Student: The target is a DUF3052 domain-containing protein from Actinomycetota: MSVISKLQIKPGQSVVVLGKPDDVQLEIEAAGDAAAADAVLAFVTTSGDLLGTDAQAALAAARRDALAWVAYPKGGKLGTDLNRDTLAAALSERGVRPVRQVAIDDTWSALRFRPGD

The starting nanobody is: EVQLLESGGGEVQPGGSLRLSCAASGFTLSDYIMSWYRQAPGKQREWVSTIYPMGFAFYAESVKGRFTISRDNAKNTLYLQMSSLRAEDTAVYYCAKLPGDDAPLETVEGADYWGQGTLVTVKP

The two are predicted to dock like this:
Amino acid sequence: MSVISKLQIKPGQSVVVLGKPDDVQLEIEAAGDAAAADAVLAFVTTSGDLLGTDAQAALAAARRDALAWVAYPKGGKLGTDLNRDTLAAALSERGVRPVRQVAIDDTWSALRFRPGD
Amino acid sequence: EVQLLESGGGEVQPGGSLRLSCAASGFTLSDYIMSWYRQAPGKQREWVSTIYPMGFAFYAESVKGRFTISRDNAKNTLYLQMSSLRAEDTAVYYCAKLPGDDAPLETVEGADYWGQGTLVTVKP
Repeated sequence: MSVISKLQIKPGQSVVVLGKPDDVQLEIEAAGDAAAADAVLAFVTTSGDLLGTDAQAALAAARRDALAWVAYPKGGKLGTDLNRDTLAAALSERGVRPVRQVAIDDTWSALRFRPGD
Repeated sequence: EVQLLESGGGEVQPGGSLRLSCAASGFTLSDYIMSWYRQAPGKQREWVSTIYPMGFAFYAESVKGRFTISRDNAKNTLYLQMSSLRAEDTAVYYCAKLPGDDAPLETVEGADYWGQGTLVTVKP
């Protein structure tokens, strides 16, 4: 199953990708404004990055119930202090809830968020 | 080798309380996302609640404010404290362990190991 399919991105949907490292390969034609995009995928490396504009754009997408994904390094790679559970907990305190996890590649996983209660 | 054994079900009057237990073996419960599910007669199994390793929890809308998920790491046991029980809570309740990657986190498709279930009956 392709990464695009795992991310639940359908043909014709607009996608914005934020903070993606150059060595991550996604076959996604990303374009447009994150505030209006059907899907937002933000890459974060550390808990400090969750305070940045890329993470805020993903949170805004989640709150409007767009396809909102936040990618983080697996297994402590890239010096991250994040994992699935700490990312889920940190963002759940900001009005969204995690609903799905997928692997992007050997280094990165992503959580999908939807509006919280 | 992974095993989940639910207990604590029974009959209760409306407004009553029960505490369900799920004894886990073959893995360290606190290292995994753990969930409760339920299945009423003739209905599809549905998600009830999830607890993360760090203790953060989520609840289905139908049970918010009435059910509390918790665990005792020393006993390797998951709990569901149920209060203000209603007739629609009658179901077999299942404990479940979620996998690592590529899974829904709040649906039945997310679980990879299930217990045998424990029956909760709320009398009319």

Tutor: All structures and binding effects here are computed, not measured.

Student: Numbering sequentially along each chain, how does the binder change I33D+F58Y alter the interaction?

Tutor: I33 is in CDR1 and F58 in CDR2, with unknown contacts because the starting design cannot be placed reliably. The predicted interaction is diminished. This design's placement is also uncertain, so contacts offer no explanation. The start remains the current lead.

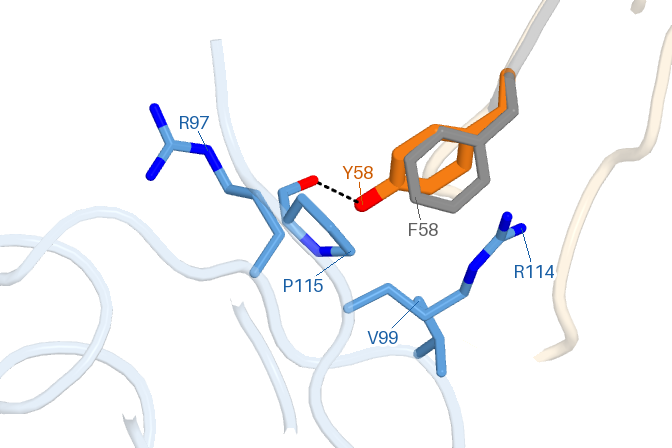
F58Y near target R97, V99, R114 and P115, with the old binder laid onto the new pose (old side chain gray, new orange, target residues blue). Throughout, dashed lines are the polar contacts of just the one model drawn; the text goes by what most predictions agree on, which may be fewer bonds.

Student: Up, down or flat: binding after F58Y+E106Y, which reaches into CDR3?

Tutor: Neither old residue has known partners. Predicted binding is down, so neither change is kept. Again there is no dependable structure to say why.

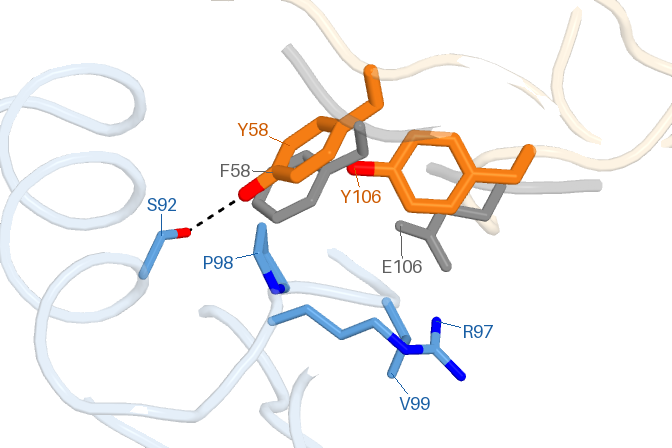
F58Y+E106Y beside target S92, R97, P98 and V99.

Student: How would you characterise Y52F+D101E?

Tutor: Y52 is in CDR2 and D101 in CDR3, both with unknown contacts. The prediction is favourable: binding improves, and this becomes the current lead.

The binder now has a credible pose. Its F52 rests against target D85, A88 and P98, while its E101 forms a salt bridge with target K74 and a hydrogen bond to S109. Dropping the hydroxyl may suit a partly nonpolar patch, and the longer acid may reach the lysine better, but their contributions cannot be separated.

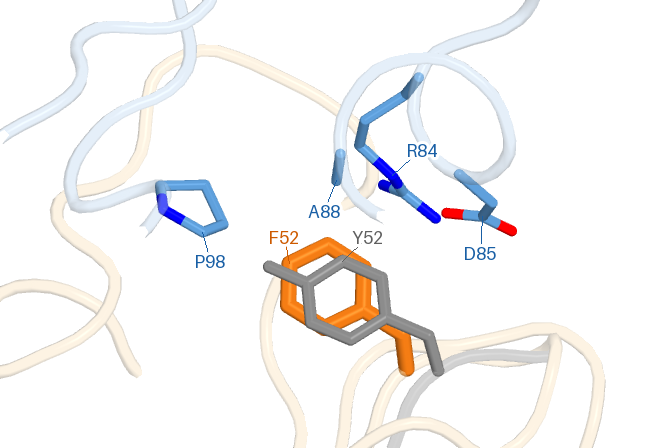
Y52F among target R84, D85, A88 and P98.

Student: How does F56L+D102K change predicted affinity?

Tutor: Binder F56, in CDR2, touches target A88 and A89. Binder D102 pairs with target K6 and hydrogen-bonds to the backbone of target Q101 and A103. The changes are predicted to lower affinity greatly and are dropped. No reliable pose remains, plausibly because a lysine now faces the positive K6 where an acid complemented it.

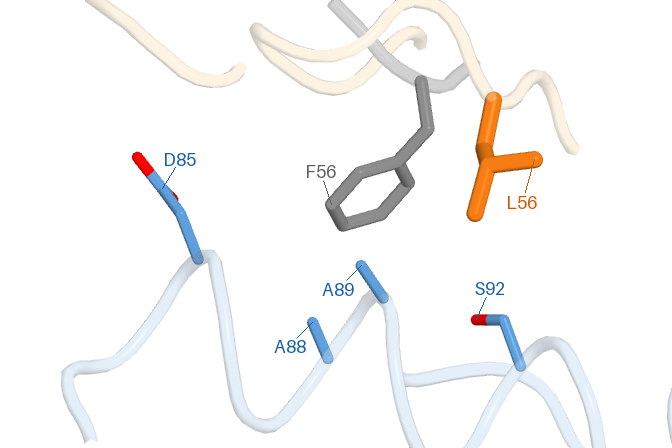
F56L near target D85, A88, A89 and S92.

Student: What does F56L+E106Y do to the interaction?

Tutor: Binder F56 sits on those same alanines, and E106 forms a salt bridge with target R97. The modelled interaction is greatly enhanced, making this the current lead.

Binder L56 contacts target A88 and S92. Y106 gives up the salt bridge to lie on target P98 and V99, hydrogen-bonding to the P98 backbone. Elsewhere, binder E101 gains target A103, while some packing goes, including binder F58 against target S92. Leucine may fit the helix better, and tyrosine may cover the strand better. Each has also appeared in a losing pair, so context matters.

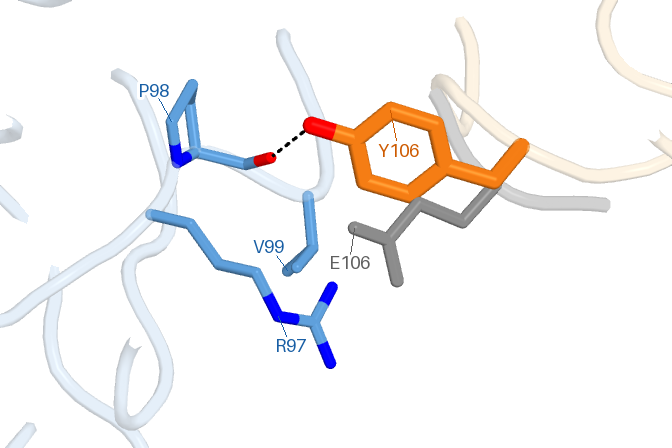
E106Y against target R97, P98 and V99.

Student: Is binding up, down or flat after I33P+D102E?

Tutor: Binder I33 leans on target R84, and D102 holds target K6 and the nearby backbone. Predicted binding is far down, and the lead stands. The pose becomes uncertain. Proline may distort the binder's backbone, or glutamate may be too long for aspartate's bonds despite sharing its charge.

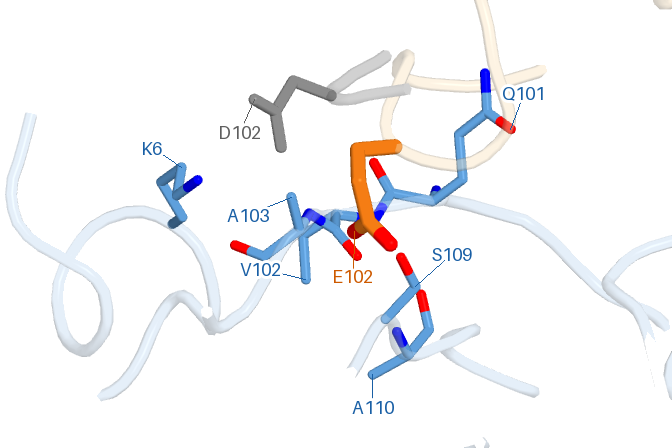
D102E laid onto the earlier design's pose, with target K6, Q101, V102, A103, S109 and A110.

Student: Characterise the effect of I33W+P104E.

Tutor: Binder I33 touches target R84, and P104, in CDR3, touches target R100. The prediction is neutral: binding is about the same, so the lead stays.

W33 keeps target R84, reaches L111 and hydrogen-bonds to D85, while E104 adds a salt bridge to target R100. However, binder F52 loses target R84, and binder P99 and L105 lose target Q101. The gains and losses may cancel.

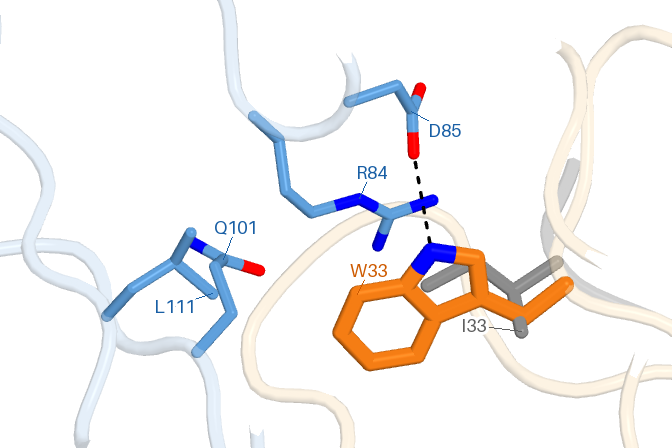
I33W with target R84, D85, Q101 and L111.

Student: How does I33V+Y106R change modelled affinity?

Tutor: Binder I33 meets target R84, and Y106 covers target P98 and V99. The pair is expected to lower affinity sharply and is discarded. With no trustworthy pose, I can only suggest that arginine is repelled by target R97, or that valine packs less well.

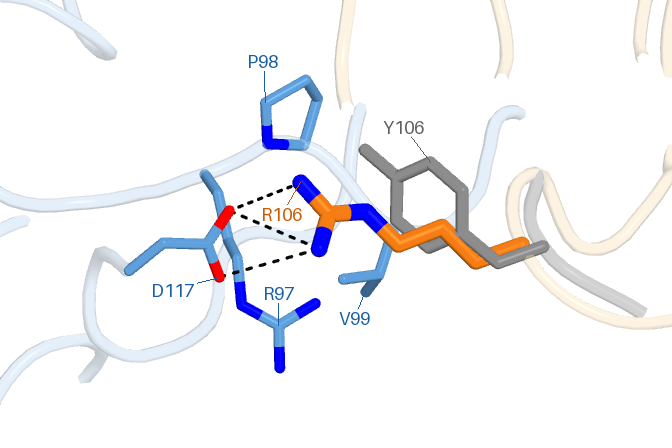
Y106R near target R97, P98, V99 and D117.

Student: How does G100A+D102S alter the interaction?

Tutor: In CDR3, G100 makes a backbone hydrogen bond to target R84, and D102 pairs with target K6. The computed interaction is greatly diminished, so the lead holds.

Binder A100 bonds to target R84 and Q101. S102 retains the bonds to the target's backbone but loses K6. That missing salt bridge is a likely cause, though the added methyl at 100 may contribute.

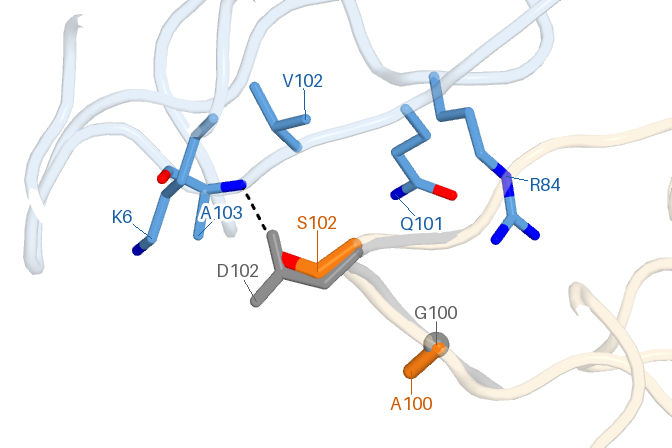
G100A+D102S with target K6, R84, Q101, V102 and A103.

Student: Up, down or flat after E101Y+A103V?

Tutor: Binder E101 pairs with target K74 and touches target A103. The binder's own A103 bonds backbone to backbone with target Q101. Expected binding is far down, and neither change stays. The design cannot be placed with confidence; perhaps the bulkier side chains crowd CDR3 against the target strand.

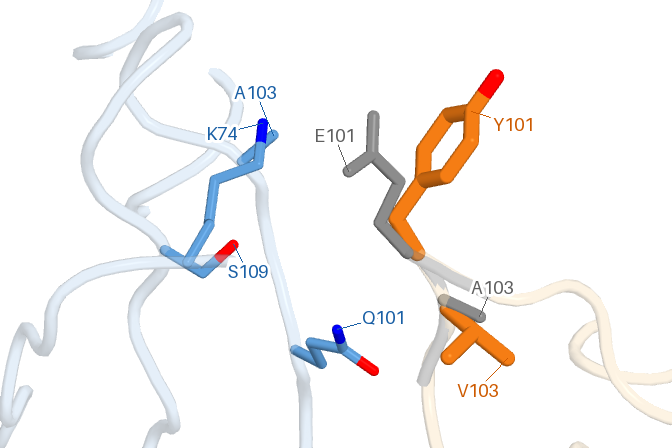
E101Y+A103V near target K74, Q101, A103 and S109.

Student: How would you characterise F58P+L105H?

Tutor: Binder F58 lies on target R97 and P98. L105, in CDR3, contacts target P98, V99 and Q101, and pairs with the V99 backbone. The prediction is strongly unfavourable: binding suffers, and the lead is unchanged. No clear pose emerges. Proline could disrupt the binder's strand, and histidine may be too polar to replace leucine.

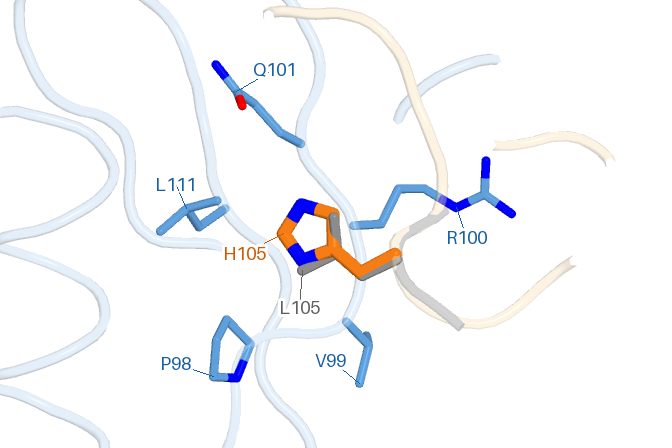
L105H among target P98, V99, R100, Q101 and L111.

Student: What does P53R+Y106D do to computed affinity?

Tutor: Binder P53, in CDR2, touches target D85, and Y106 lies over target P98 and V99. The changes are predicted to lower affinity a great deal and are set aside.

Both form salt bridges, R53 with target D85 and D106 with target R97. Yet R53 also approaches the target's positive R84, and D106 loses target P98. Repulsion and lost aromatic packing may outweigh the new charge pairs.

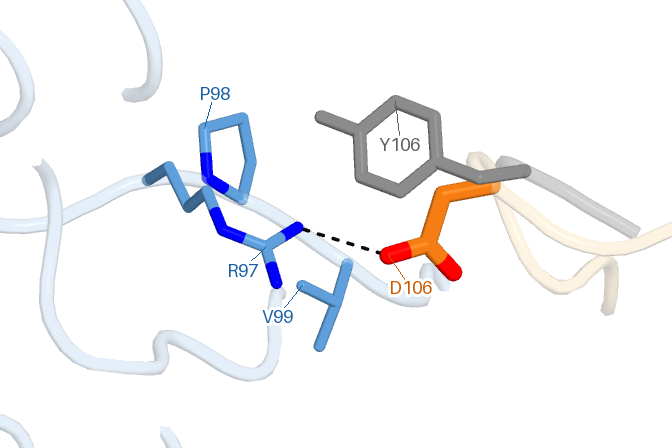
Y106D beside target R97, P98 and V99.

Student: State how M54L+L105Y alters the interaction.

Tutor: Binder M54, in CDR2, rests on target D85 and T86, and L105 on target P98, V99 and Q101. The predicted interaction is enhanced, and this becomes the current lead.

L54 keeps methionine's partners. Y105 retains target P98 and V99, backbone bond included, and trades Q101 for R100 and L111. Binder F52 loses target R84 and D85. Wider coverage by the tyrosine ring could explain the gain, although M54L may share the credit.

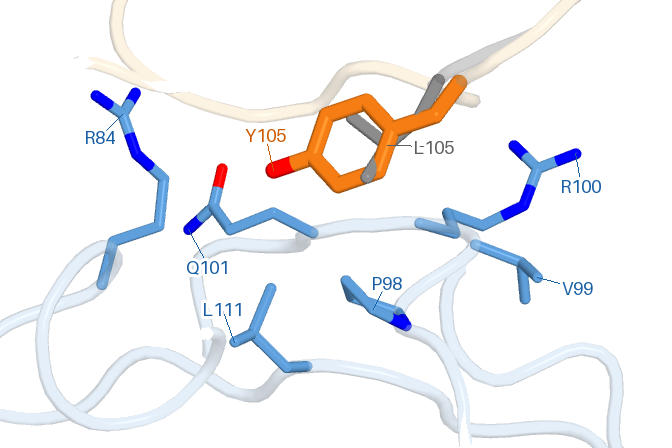
L105Y with target R84, P98, V99, R100, Q101 and L111.

Student: Does binding go up, go down or stay flat with G100S+A103N?

Tutor: Binder G100 now only grazes target R84 and Q101, while binder A103 pairs with the Q101 backbone. Predicted binding goes far down, so the lead remains.

Both new residues make backbone bonds to target Q101, and binder D102 loses one. That hardly explains so large a drop. The loop may need very small residues to hold its shape.

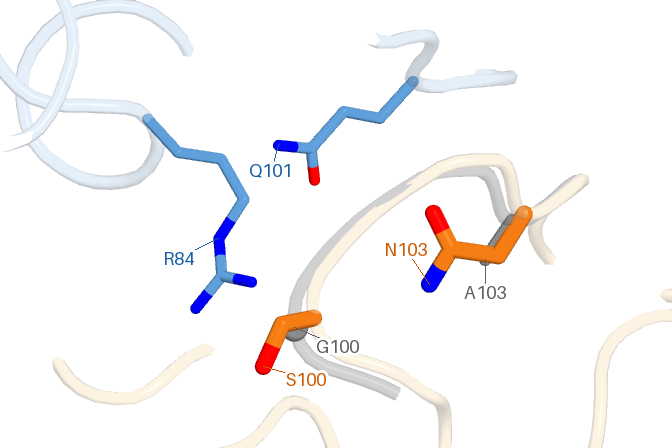
G100S+A103N next to target R84 and Q101.

Student: Characterise the effect of D31N+F58Y.

Tutor: Binder D31, in CDR1, just brushes target R84, and F58 lies on target R97 and P98. The effect is neutral: modelled binding is essentially unaltered, and neither change is adopted. Both positions keep their contacts, though binder F52 loses target A88. The charge at 31 seems dispensable, and tyrosine preserves the ring at 58.

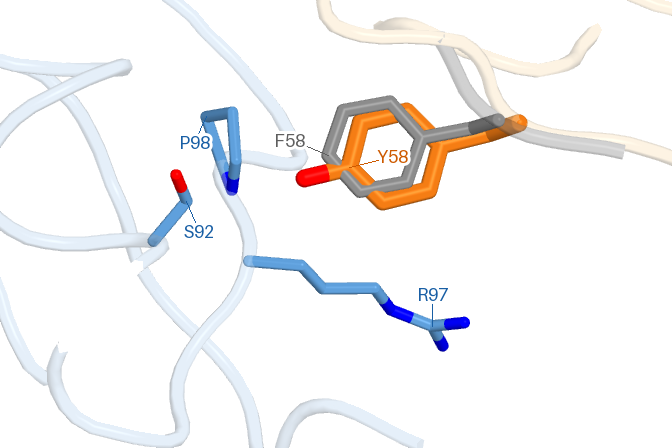
F58Y near target S92, R97 and P98.

Student: How does E101G+Y106F change predicted affinity?

Tutor: Binder E101 pairs with target K74, and Y106 covers target P98 and V99, bonding to the P98 backbone. The pair is expected to leave affinity about unchanged, and the lead stays.

The salt bridge and that hydrogen bond vanish, while F106 contacts target R97 and V99. Binder G100 and G101 make backbone bonds to target Q101 as binder D102 loses its own. This suggests that the loop can compensate, and that the ring at 106 matters more than its hydroxyl.

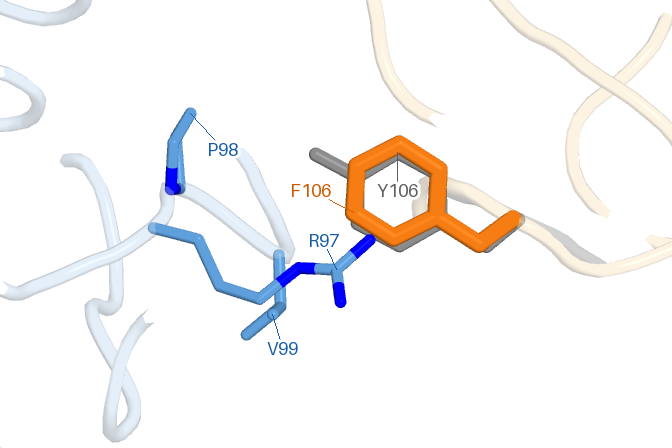
Y106F against target R97, P98 and V99.

Student: Which design is best overall?

Tutor: The one carrying Y52F+M54L+F56L+D101E+L105Y+E106Y, which has a confidently modelled interface and is predicted to bind far better than the start: EVQLLESGGGEVQPGGSLRLSCAASGFTLSDYIMSWYRQAPGKQREWVSTIFPLGLAFYAESVKGRFTISRDNAKNTLYLQMSSLRAEDTAVYYCAKLPGEDAPYYTVEGADYWGQGTLVTVKP

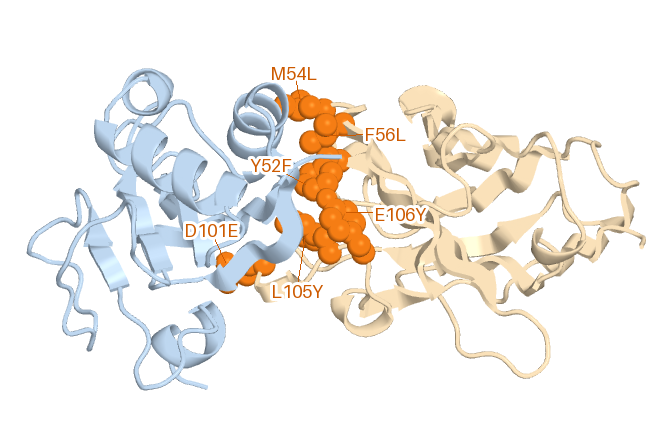
The final complex, target pale blue and binder pale orange, with side chains that differ from the start as orange spheres.

Student: What does this target want from a binder?

Tutor: The changes come in pairs, so preferences at single positions are inferences. The predictions favour a CDR3 that pairs its backbone with the target strand at V99 and Q101, with tyrosine at binder 105 and tyrosine or phenylalanine at 106 covering the surface around target P98 and V99. They also favour aspartate at binder 102, facing target K6, with small G100 and A103 nearby.

In CDR2, they favour nonpolar F52, P53, L54 and L56 against the target helix from D85 to S92, and a ring at 58 over target R97 and P98. Binder positions 31, 101 and 104 allow some variation, and 33 accepts isoleucine or tryptophan.

They argue against replacing binder D102, enlarging 100 or 103, putting proline at 33 or 58, or placing a charge at 53 or 106, even when it offers a new salt bridge.